# Shaping a helical minibinder for a DUF7716 domain

The starting design is a 74-residue helical minibinder, and its target is a DUF7716 domain-containing protein from Gammaproteobacteria.

Target sequence: MSFEIGKGISLKEHIQRCIRGDTHSEWMIFSGIDLTLDMLVFPVYLDVCDLYSDEYGEIEDQVLSQGDGYGNLLNEDQLLDIVNNLLSQRHNYTDKELEAALNYYSRYDTFIEL

Starting binder: PSKRFLRIKSRAVFVFRSPKKAAGPRAAKLIEYIERIEATDDMDELMRLIDEAIPVYLALRDELRAEREKNLNQ

A model of the two together, with the target as the first chain:
Amino acid sequence: MSFEIGKGISLKEHIQRCIRGDTHSEWMIFSGIDLTLDMLVFPVYLDVCDLYSDEYGEIEDQVLSQGDGYGNLLNEDQLLDIVNNLLSQRHNYTDKELEAALNYYSRYDTFIEL
Amino acid sequence: PSKRFLRIKSRAVFVFRSPKKAAGPRAAKLIEYIERIEATDDMDELMRLIDEAIPVYLALRDELRAEREKNLNQ
Repeated sequence: MSFEIGKGISLKEHIQRCIRGDTHSEWMIFSGIDLTLDMLVFPVYLDVCDLYSDEYGEIEDQVLSQGDGYGNLLNEDQLLDIVNNLLSQRHNYTDKELEAALNYYSRYDTFIEL
Repeated sequence: PSKRFLRIKSRAVFVFRSPKKAAGPRAAKLIEYIERIEATDDMDELMRLIDEAIPVYLALRDELRAEREKNLNQ
């Protein structure tokens, strides 16, 4: 196995890293249906040019072994698009508004309207 | 269809649909690839469609990243 999932970080910390440009992950792996900012996520770099590789499948298997509900729910670009959309509606959005936007996007595949 | 085939298809659809609210000819072309990917039941065709869609996806992603960068830095 050439890839191991680390211990994870909070979703909030991951989003903050994405905003600062401190991450190179293409994909984010997290558990559960209801997203909370303190939940654990497992950001991974997965090259889109390797979509059908066996290595990609091994990473997916390791992700799925973390428990029910783990998978590719949002990627870094989607997180930043959600934040950008929130900023277009509320200059000083709250954590609750961010959490609502993440859950709305995850369920309805579009941006929340506040 | 094999487990591997279905996982590759699901993975590709997830990735190629990730740019939301995109418009223009690149976005339209990517949507056409997604529709063909969803419709195929042949592994060789699926892999060919993915290979063809990747440069379209990357170009669209780069456009959207550049647009987002301007908006987030205001």

The binder rests on its first and third helices. From helix 1, R4, R7 and R11 form salt bridges with the target's D54, E60 and D61, while K20 pairs with target D109. From helix 3, R61, R65 and R68 reach the acidic target residues E26, D77 and D81. Nonpolar side chains from both helices gather around a target loop carrying V48, L51 and Y52.

All structures and outcomes here are computed, with each effect judged by comparing predicted interfaces, and nothing is measured. Every variant is built on the current lead, the best design up to that point, and compared with it. Substitutions always refer to the binder.

## F14M/K20R/K21A

What happens when three residues on helix 1 change together?

Result: Predicted binding is improved, and this variant becomes the current lead.

M14 keeps the phenylalanine's contact with target L73 but lets go of N72. R20 preserves the salt bridge to target D109, and A21 gives up a hydrogen bond to target T110 while still touching F111. Binder R11 also gains a hydrogen bond to the backbone of target S53. No single substitution can be given the credit.

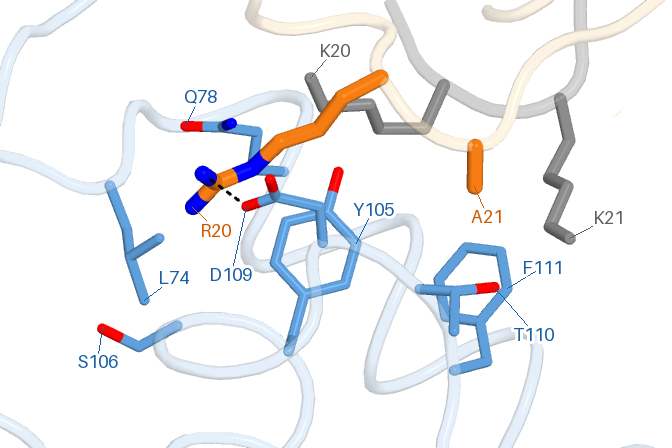
K20R and K21A near target Y105, D109, T110 and F111, with old side chains gray, new ones orange and target residues blue. These views use one predicted model apiece and draw its polar contacts as dashes; the text counts only contacts that most of the models share.

## R68H

Can histidine stand in for arginine near the end of helix 3?

Result: The variant is predicted to bind much worse.

R68 forms salt bridges with target D77 and D81 and a hydrogen bond to the D77 backbone. Histidine still lies against target L80 and N84 and hydrogen-bonds to D81, but the salt bridges disappear. Shorter and mostly neutral, it probably cannot satisfy this acidic pair.

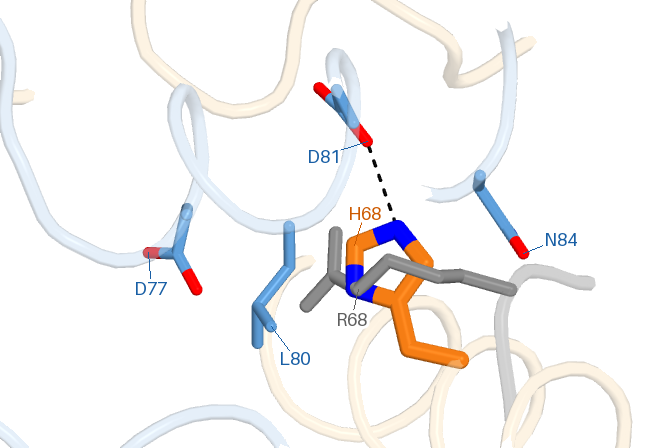
R68H beside target D77, L80, D81 and N84.

## Y57K

How does lysine compare with tyrosine midway along helix 3?

Result: Predicted binding is reduced.

The tyrosine rests against target V48, which the lysine only grazes. A broad ring likely covers valine better than a flexible, charged chain does. Farther away, binder S18 loses its hydrogen bonds to target N75 and Q78.

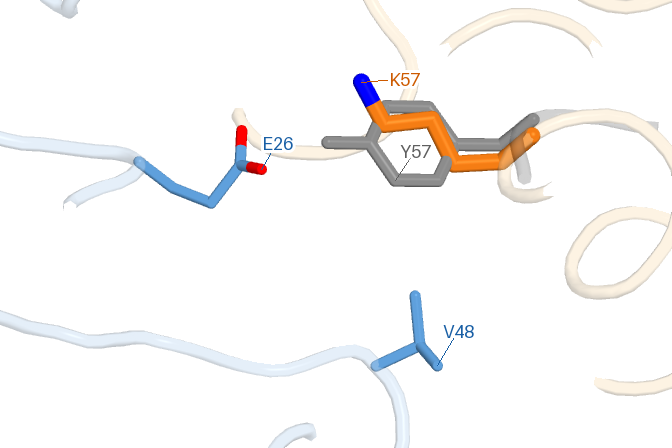
Y57K near target E26 and V48, with the old binder laid onto the new pose.

## R11H/R20K/Y57I

What comes of changing both interface helices at once?

Result: By the model, this variant is far less likely to bind.

R11 bridges to target E60, hydrogen-bonds to the backbone of L51 and S53, and leans on L51 and Y56. Histidine hardly reaches that site. K20 loses the salt bridge to target D109, and I57 falls away from target V48. All three positions give something up, so the blame cannot be apportioned.

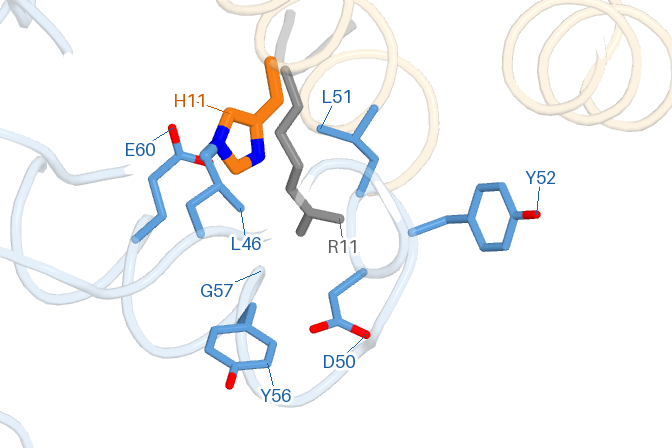
R11H among target L51, Y52, Y56 and E60.

## F16Y/D51L/R65E

How does the design respond to an added hydroxyl, a lost acid and a reversed charge?

Result: Predicted binding is sharply reduced, and the model cannot place the binder with confidence.

In the current lead, F16 just brushes target L51, binder D51 hydrogen-bonds to target Y52, and R65 pairs with target D77. Leucine cannot make that side-chain hydrogen bond, and glutamate could repel D77. Both explanations are plausible, but the new contacts are unknown.

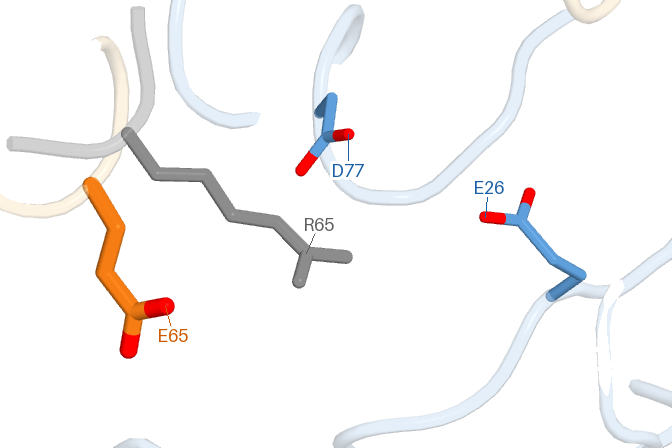
R65E with target E26 and D77.

## A12L

What does a larger nonpolar side chain do at position 12 of helix 1?

Result: The variant is predicted to bind worse.

Alanine scarcely meets target L51, whereas leucine contacts both L51 and Y52. However, binder R4 and R11 lose their hydrogen bonds to the backbone of target Y52 and S53, respectively. The added bulk may nudge the loop away from these polar partners.

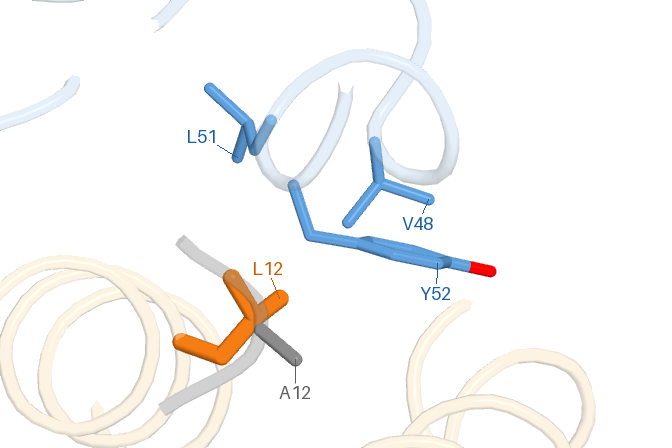
A12L next to target V48, L51 and Y52.

## R7Y/Y57A/R65P

What follows from tyrosine in helix 1, with alanine and proline in helix 3?

Result: Binding becomes much less likely by the model, which finds no reliable arrangement for the complex.

The substitutions remove the arginines that pair with target E60, D61 and D77, along with the ring that covers target V48. Proline may also distort helix 3. Their separate effects cannot be untangled.

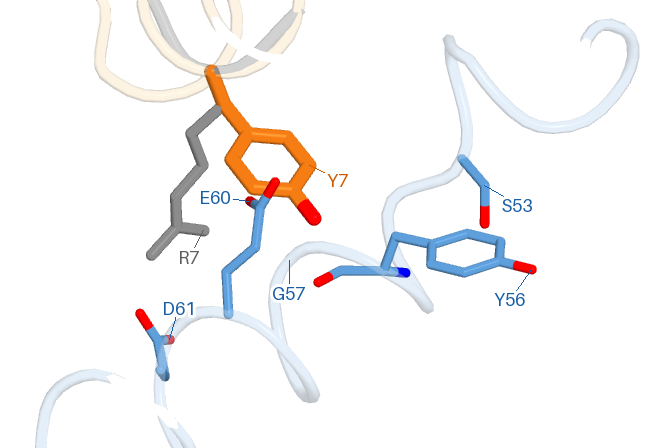
R7Y near target G57, E60 and D61, with the variant laid onto the earlier design's pose.

## M47K

How does lysine fare in place of methionine early in helix 3?

Result: The variant is predicted to bind better and takes over as the current lead.

Both residues lie against target Y52 and hydrogen-bond to it through their own backbone, so the contacts do not explain the gain. Lysine's long hydrocarbon stem can do methionine's job, and its positive tip may suit this generally acidic target.

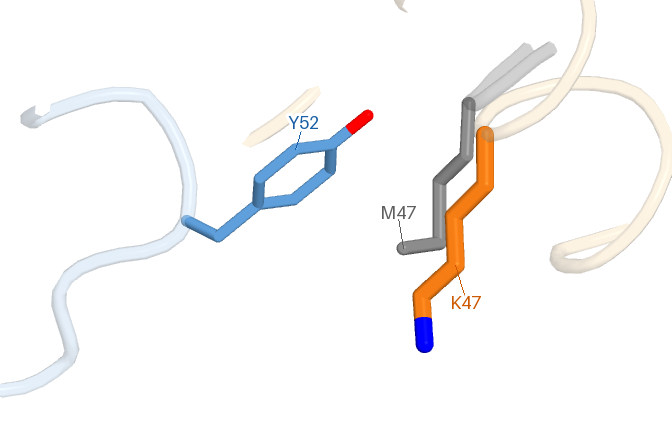
M47K against target Y52.

## K9Q/K47E/I54Q

What if two lysines and an isoleucine give way to glutamine and glutamate?

Result: Predicted binding is greatly reduced.

Position 9 has no lasting contact with the target before or after. E47 still touches target Y52 but loses its backbone hydrogen bond, and binder D51 loses its own bond to that tyrosine. Q54 remains against target V48. Weaker bonding around Y52 may contribute, though this variant cannot single out a cause.

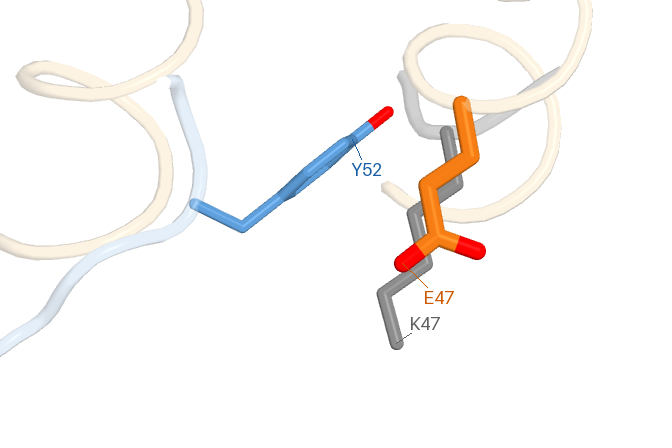
K47E against target Y52.

## R61K

Are arginine and lysine interchangeable at this position in helix 3?

Result: With lysine, the design is predicted to bind far worse.

In the current lead, R61 forms a salt bridge with target D47. Lysine instead touches target D77 without forming one. The charge is the same, so arginine's longer reach and broad, hydrogen-bonding tip are probably what matter.

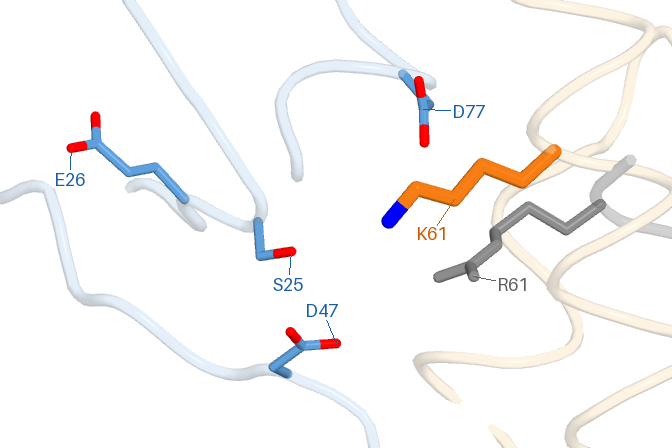
R61K among target S25, E26, D47 and D77.

## I54Q

What does this helix 3 substitution do on its own?

Result: The model makes binding far less likely.

Glutamine still meets target V48, but it sets a polar amide against a nonpolar side chain, likely a poorer match than isoleucine. Binder R61 also loses its salt bridge to target D47, and R11 its side-chain contact with target L51. This substitution could have been enough to account for the earlier K9Q/K47E/I54Q outcome.

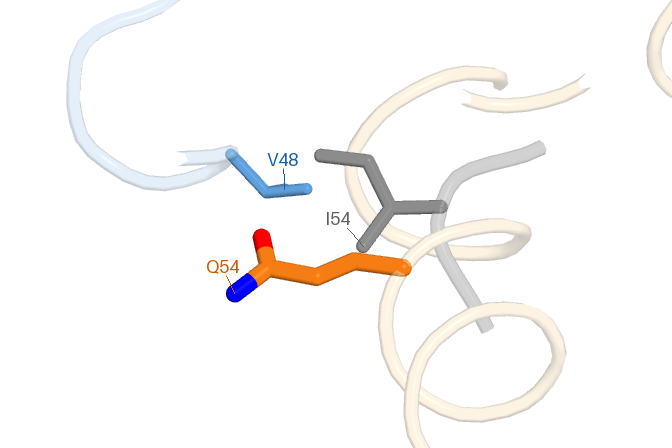
I54Q beside target V48.

## E35D

What is the effect of shortening an acidic side chain on helix 2?

Result: Predicted binding is reduced.

Neither residue engages the target, although binder V15 loses contact with target L46. Aspartate favors helices less than glutamate does, so an indirect effect on the fold is possible. The contacts offer no direct explanation.

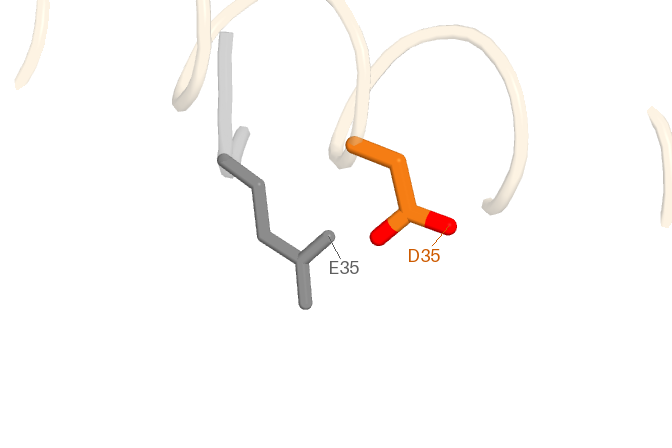
E35D, with no target residue close enough to be drawn.

## K9Q

How does this helix 1 substitution behave alone?

Result: The variant is predicted to bind much worse.

Neither lysine nor glutamine holds on to the target. Elsewhere, binder R61 switches its salt bridge from target D47 to E26. Losing positive charge might matter, but the contacts leave the size of the drop unexplained. Since K9Q and I54Q each hurt alone, their combination with K47E says little about position 47.

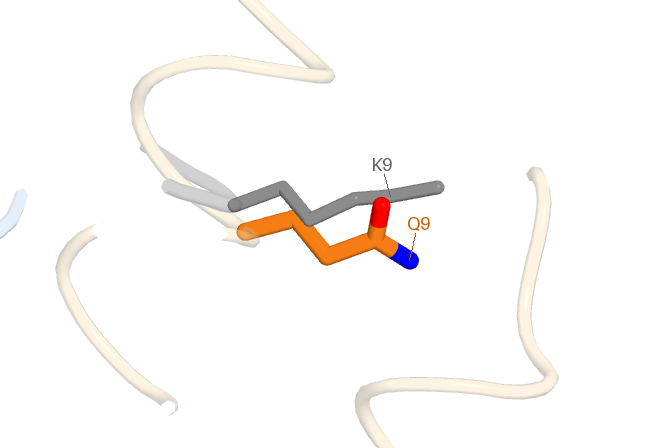
K9Q, with no target residue near enough to show.

## I50W

What happens with tryptophan at position 50 of helix 3?

Result: Predicted binding is strongly reduced.

Isoleucine touches target Y52, and tryptophan reaches L51 as well. Yet binder R4 and R11 lose their hydrogen bonds to the backbone of target Y52 and S53, just as with A12L. Extra bulk beside this loop again appears to cost more than it brings.

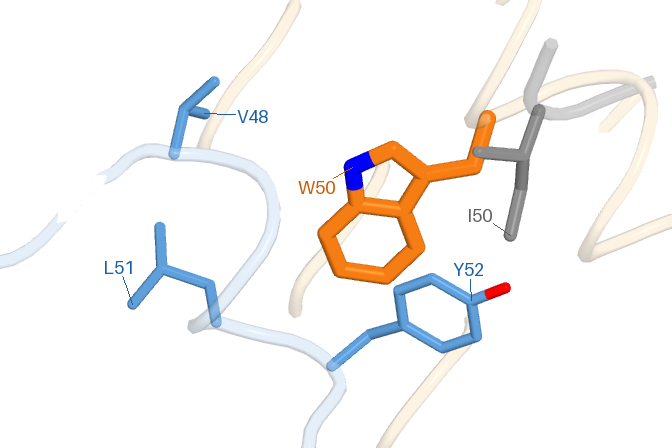
I50W next to target V48, L51 and Y52.

## R11W/R68P/L72V

How does the interface respond when two arginines and a leucine are replaced?

Result: The design is much less likely to bind, by the model.

The binder shifts on the target. W11 finds nonpolar contacts including target I29, L46 and L73, but lacks the arginine's salt bridge to E60 and its bonds to the loop backbone. P68 disengages from target D77 and D81, while V72 adds contacts with D81 and N85. The lost charge pairs are likely contributors, though none is isolated here.

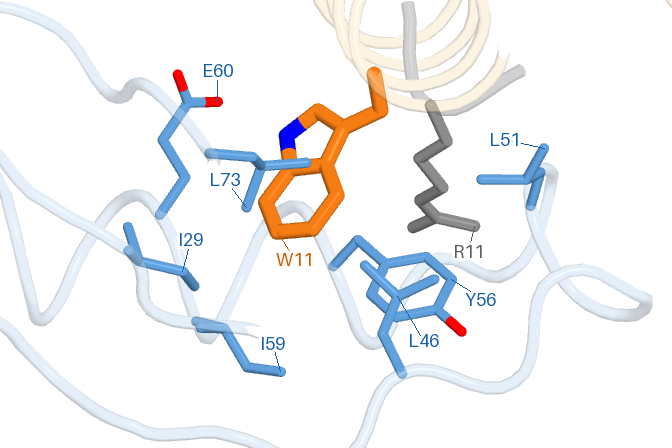
R11W among target I29, L46, Y56, E60 and L73.

## K3E

What does reversing a charge at the start of helix 1 do?

Result: Predicted binding is improved, making this variant the current lead.

K3 only skims target D61, and glutamate makes no persistent contact. Farther along the helix, R20 gains a hydrogen bond to the backbone of target D109, A21 meets target Y105, and A22 meets target D81, while a few other contacts fade. Glutamate near a helix's N-terminus often stabilizes it, so the benefit may be indirect.

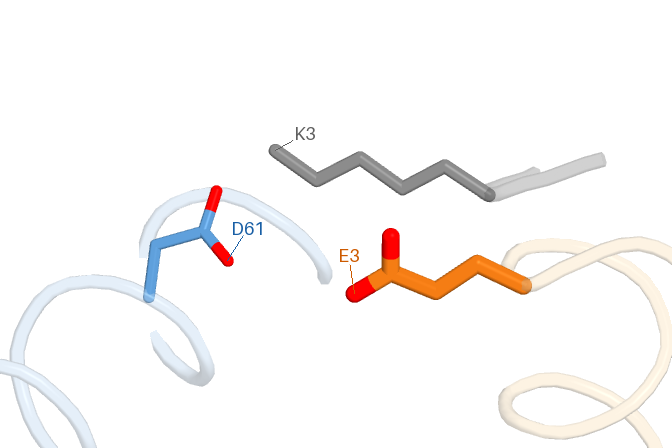
K3E near target D61.

## R11S/R20Y/I50Y

What comes of introducing three hydroxyl-bearing side chains?

Result: This variant is predicted to bind worse.

S11 hydrogen-bonds to target E60 but loses the salt bridge and the bonds to the loop backbone. Y20 is left with only a glancing contact with target D109. Y50 adds contact with target L51 and a hydrogen bond to the V48 backbone. These gains seem not to cover the losses, though the individual effects are unknown.

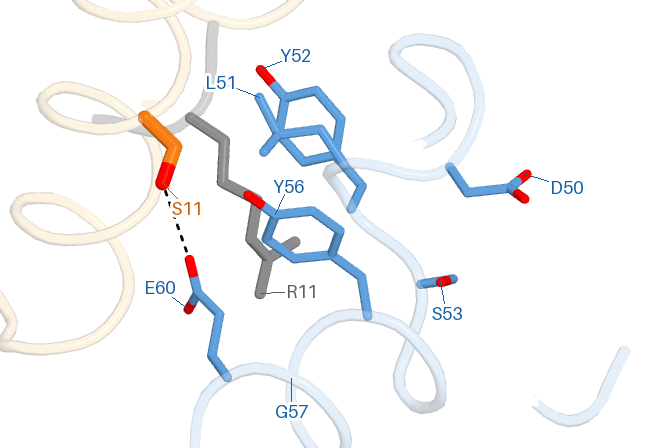
R11S near target L51, S53, Y56 and E60.

## A22S

How does serine compare with alanine at position 22 of helix 1?

Result: By the model, binding is less likely.

Alanine rests against target D81, and serine hydrogen-bonds to it. Binder S18 also regains a backbone hydrogen bond to target Q78, so the contacts do not account for the decline. Serine's weaker helix preference or the cost of shedding water may outweigh the new bonds.

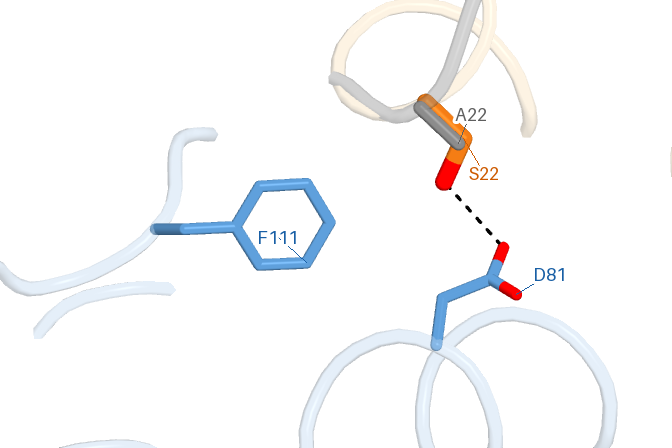
A22S with target D81 and F111.

## S18Q

What does a longer polar side chain do at position 18 of helix 1?

Result: Predicted binding is reduced.

Glutamine keeps serine's hydrogen bond to target N75 and its contact with Q78, and presses more closely on N75. Meanwhile, binder R11 loses its bond to the backbone of target S53, and V15 parts from target L46. The larger residue may push helix 1 out of position.

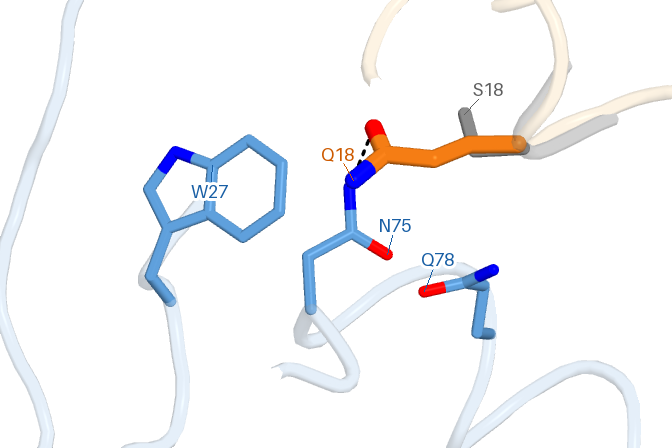
S18Q among target W27, N75 and Q78.

## What this target wants from a binder

The best design overall carries K3E/F14M/K20R/K21A/M47K. It is predicted to bind far better than the starting design, with a confidently modelled interface.

Final binder: PSERFLRIKSRAVMVFRSPRAAAGPRAAKLIEYIERIEATDDMDELKRLIDEAIPVYLALRDELRAEREKNLNQ

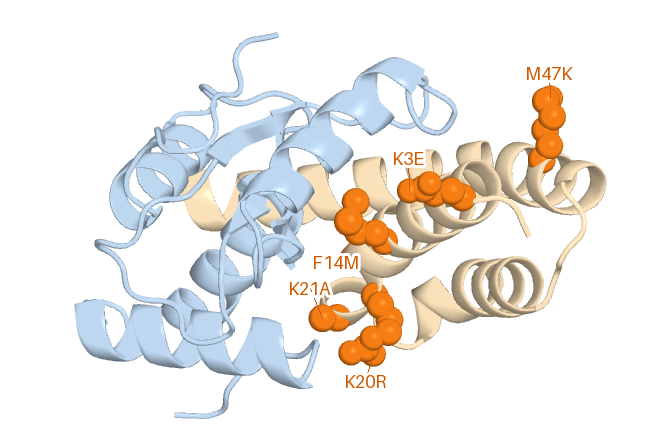
The whole final complex, with the target pale blue, the binder pale orange and side chains that differ from the start as orange spheres.

The predictions favor arginines facing the target's acidic patches. The clearest cases are binder R61, paired with target D47, and R68, paired with target D77 and D81. Binder R4, R7, R11, R20 and R65 add salt bridges to target D54, E60, D61, E76, D77 and D109. Every variant that replaces R11 fares worse, though each also carries other substitutions.

Around target V48, the predictions favor the nonpolar I54 and aromatic Y57, with binder L58 alongside. Near target L51 and Y52, they favor modest side chains such as binder A12 and I50, which appear to leave room for R4 and R11 to reach the loop backbone. Binder K47 and D51 also engage that tyrosine. Along helix 1, M14 and V15 cover target W27, and small residues are preferred at S18 and A22, facing target N75 and D81.

The changes to avoid, by the model, are shorter replacements for the interface arginines, polar or charged substitutes at 54 and 57, and added bulk beside the loop. An extra contact does not guarantee better predicted binding. Positions off the interface deserve care too, since the predictions favor E3, K9 and E35 although none holds a steady contact with the target.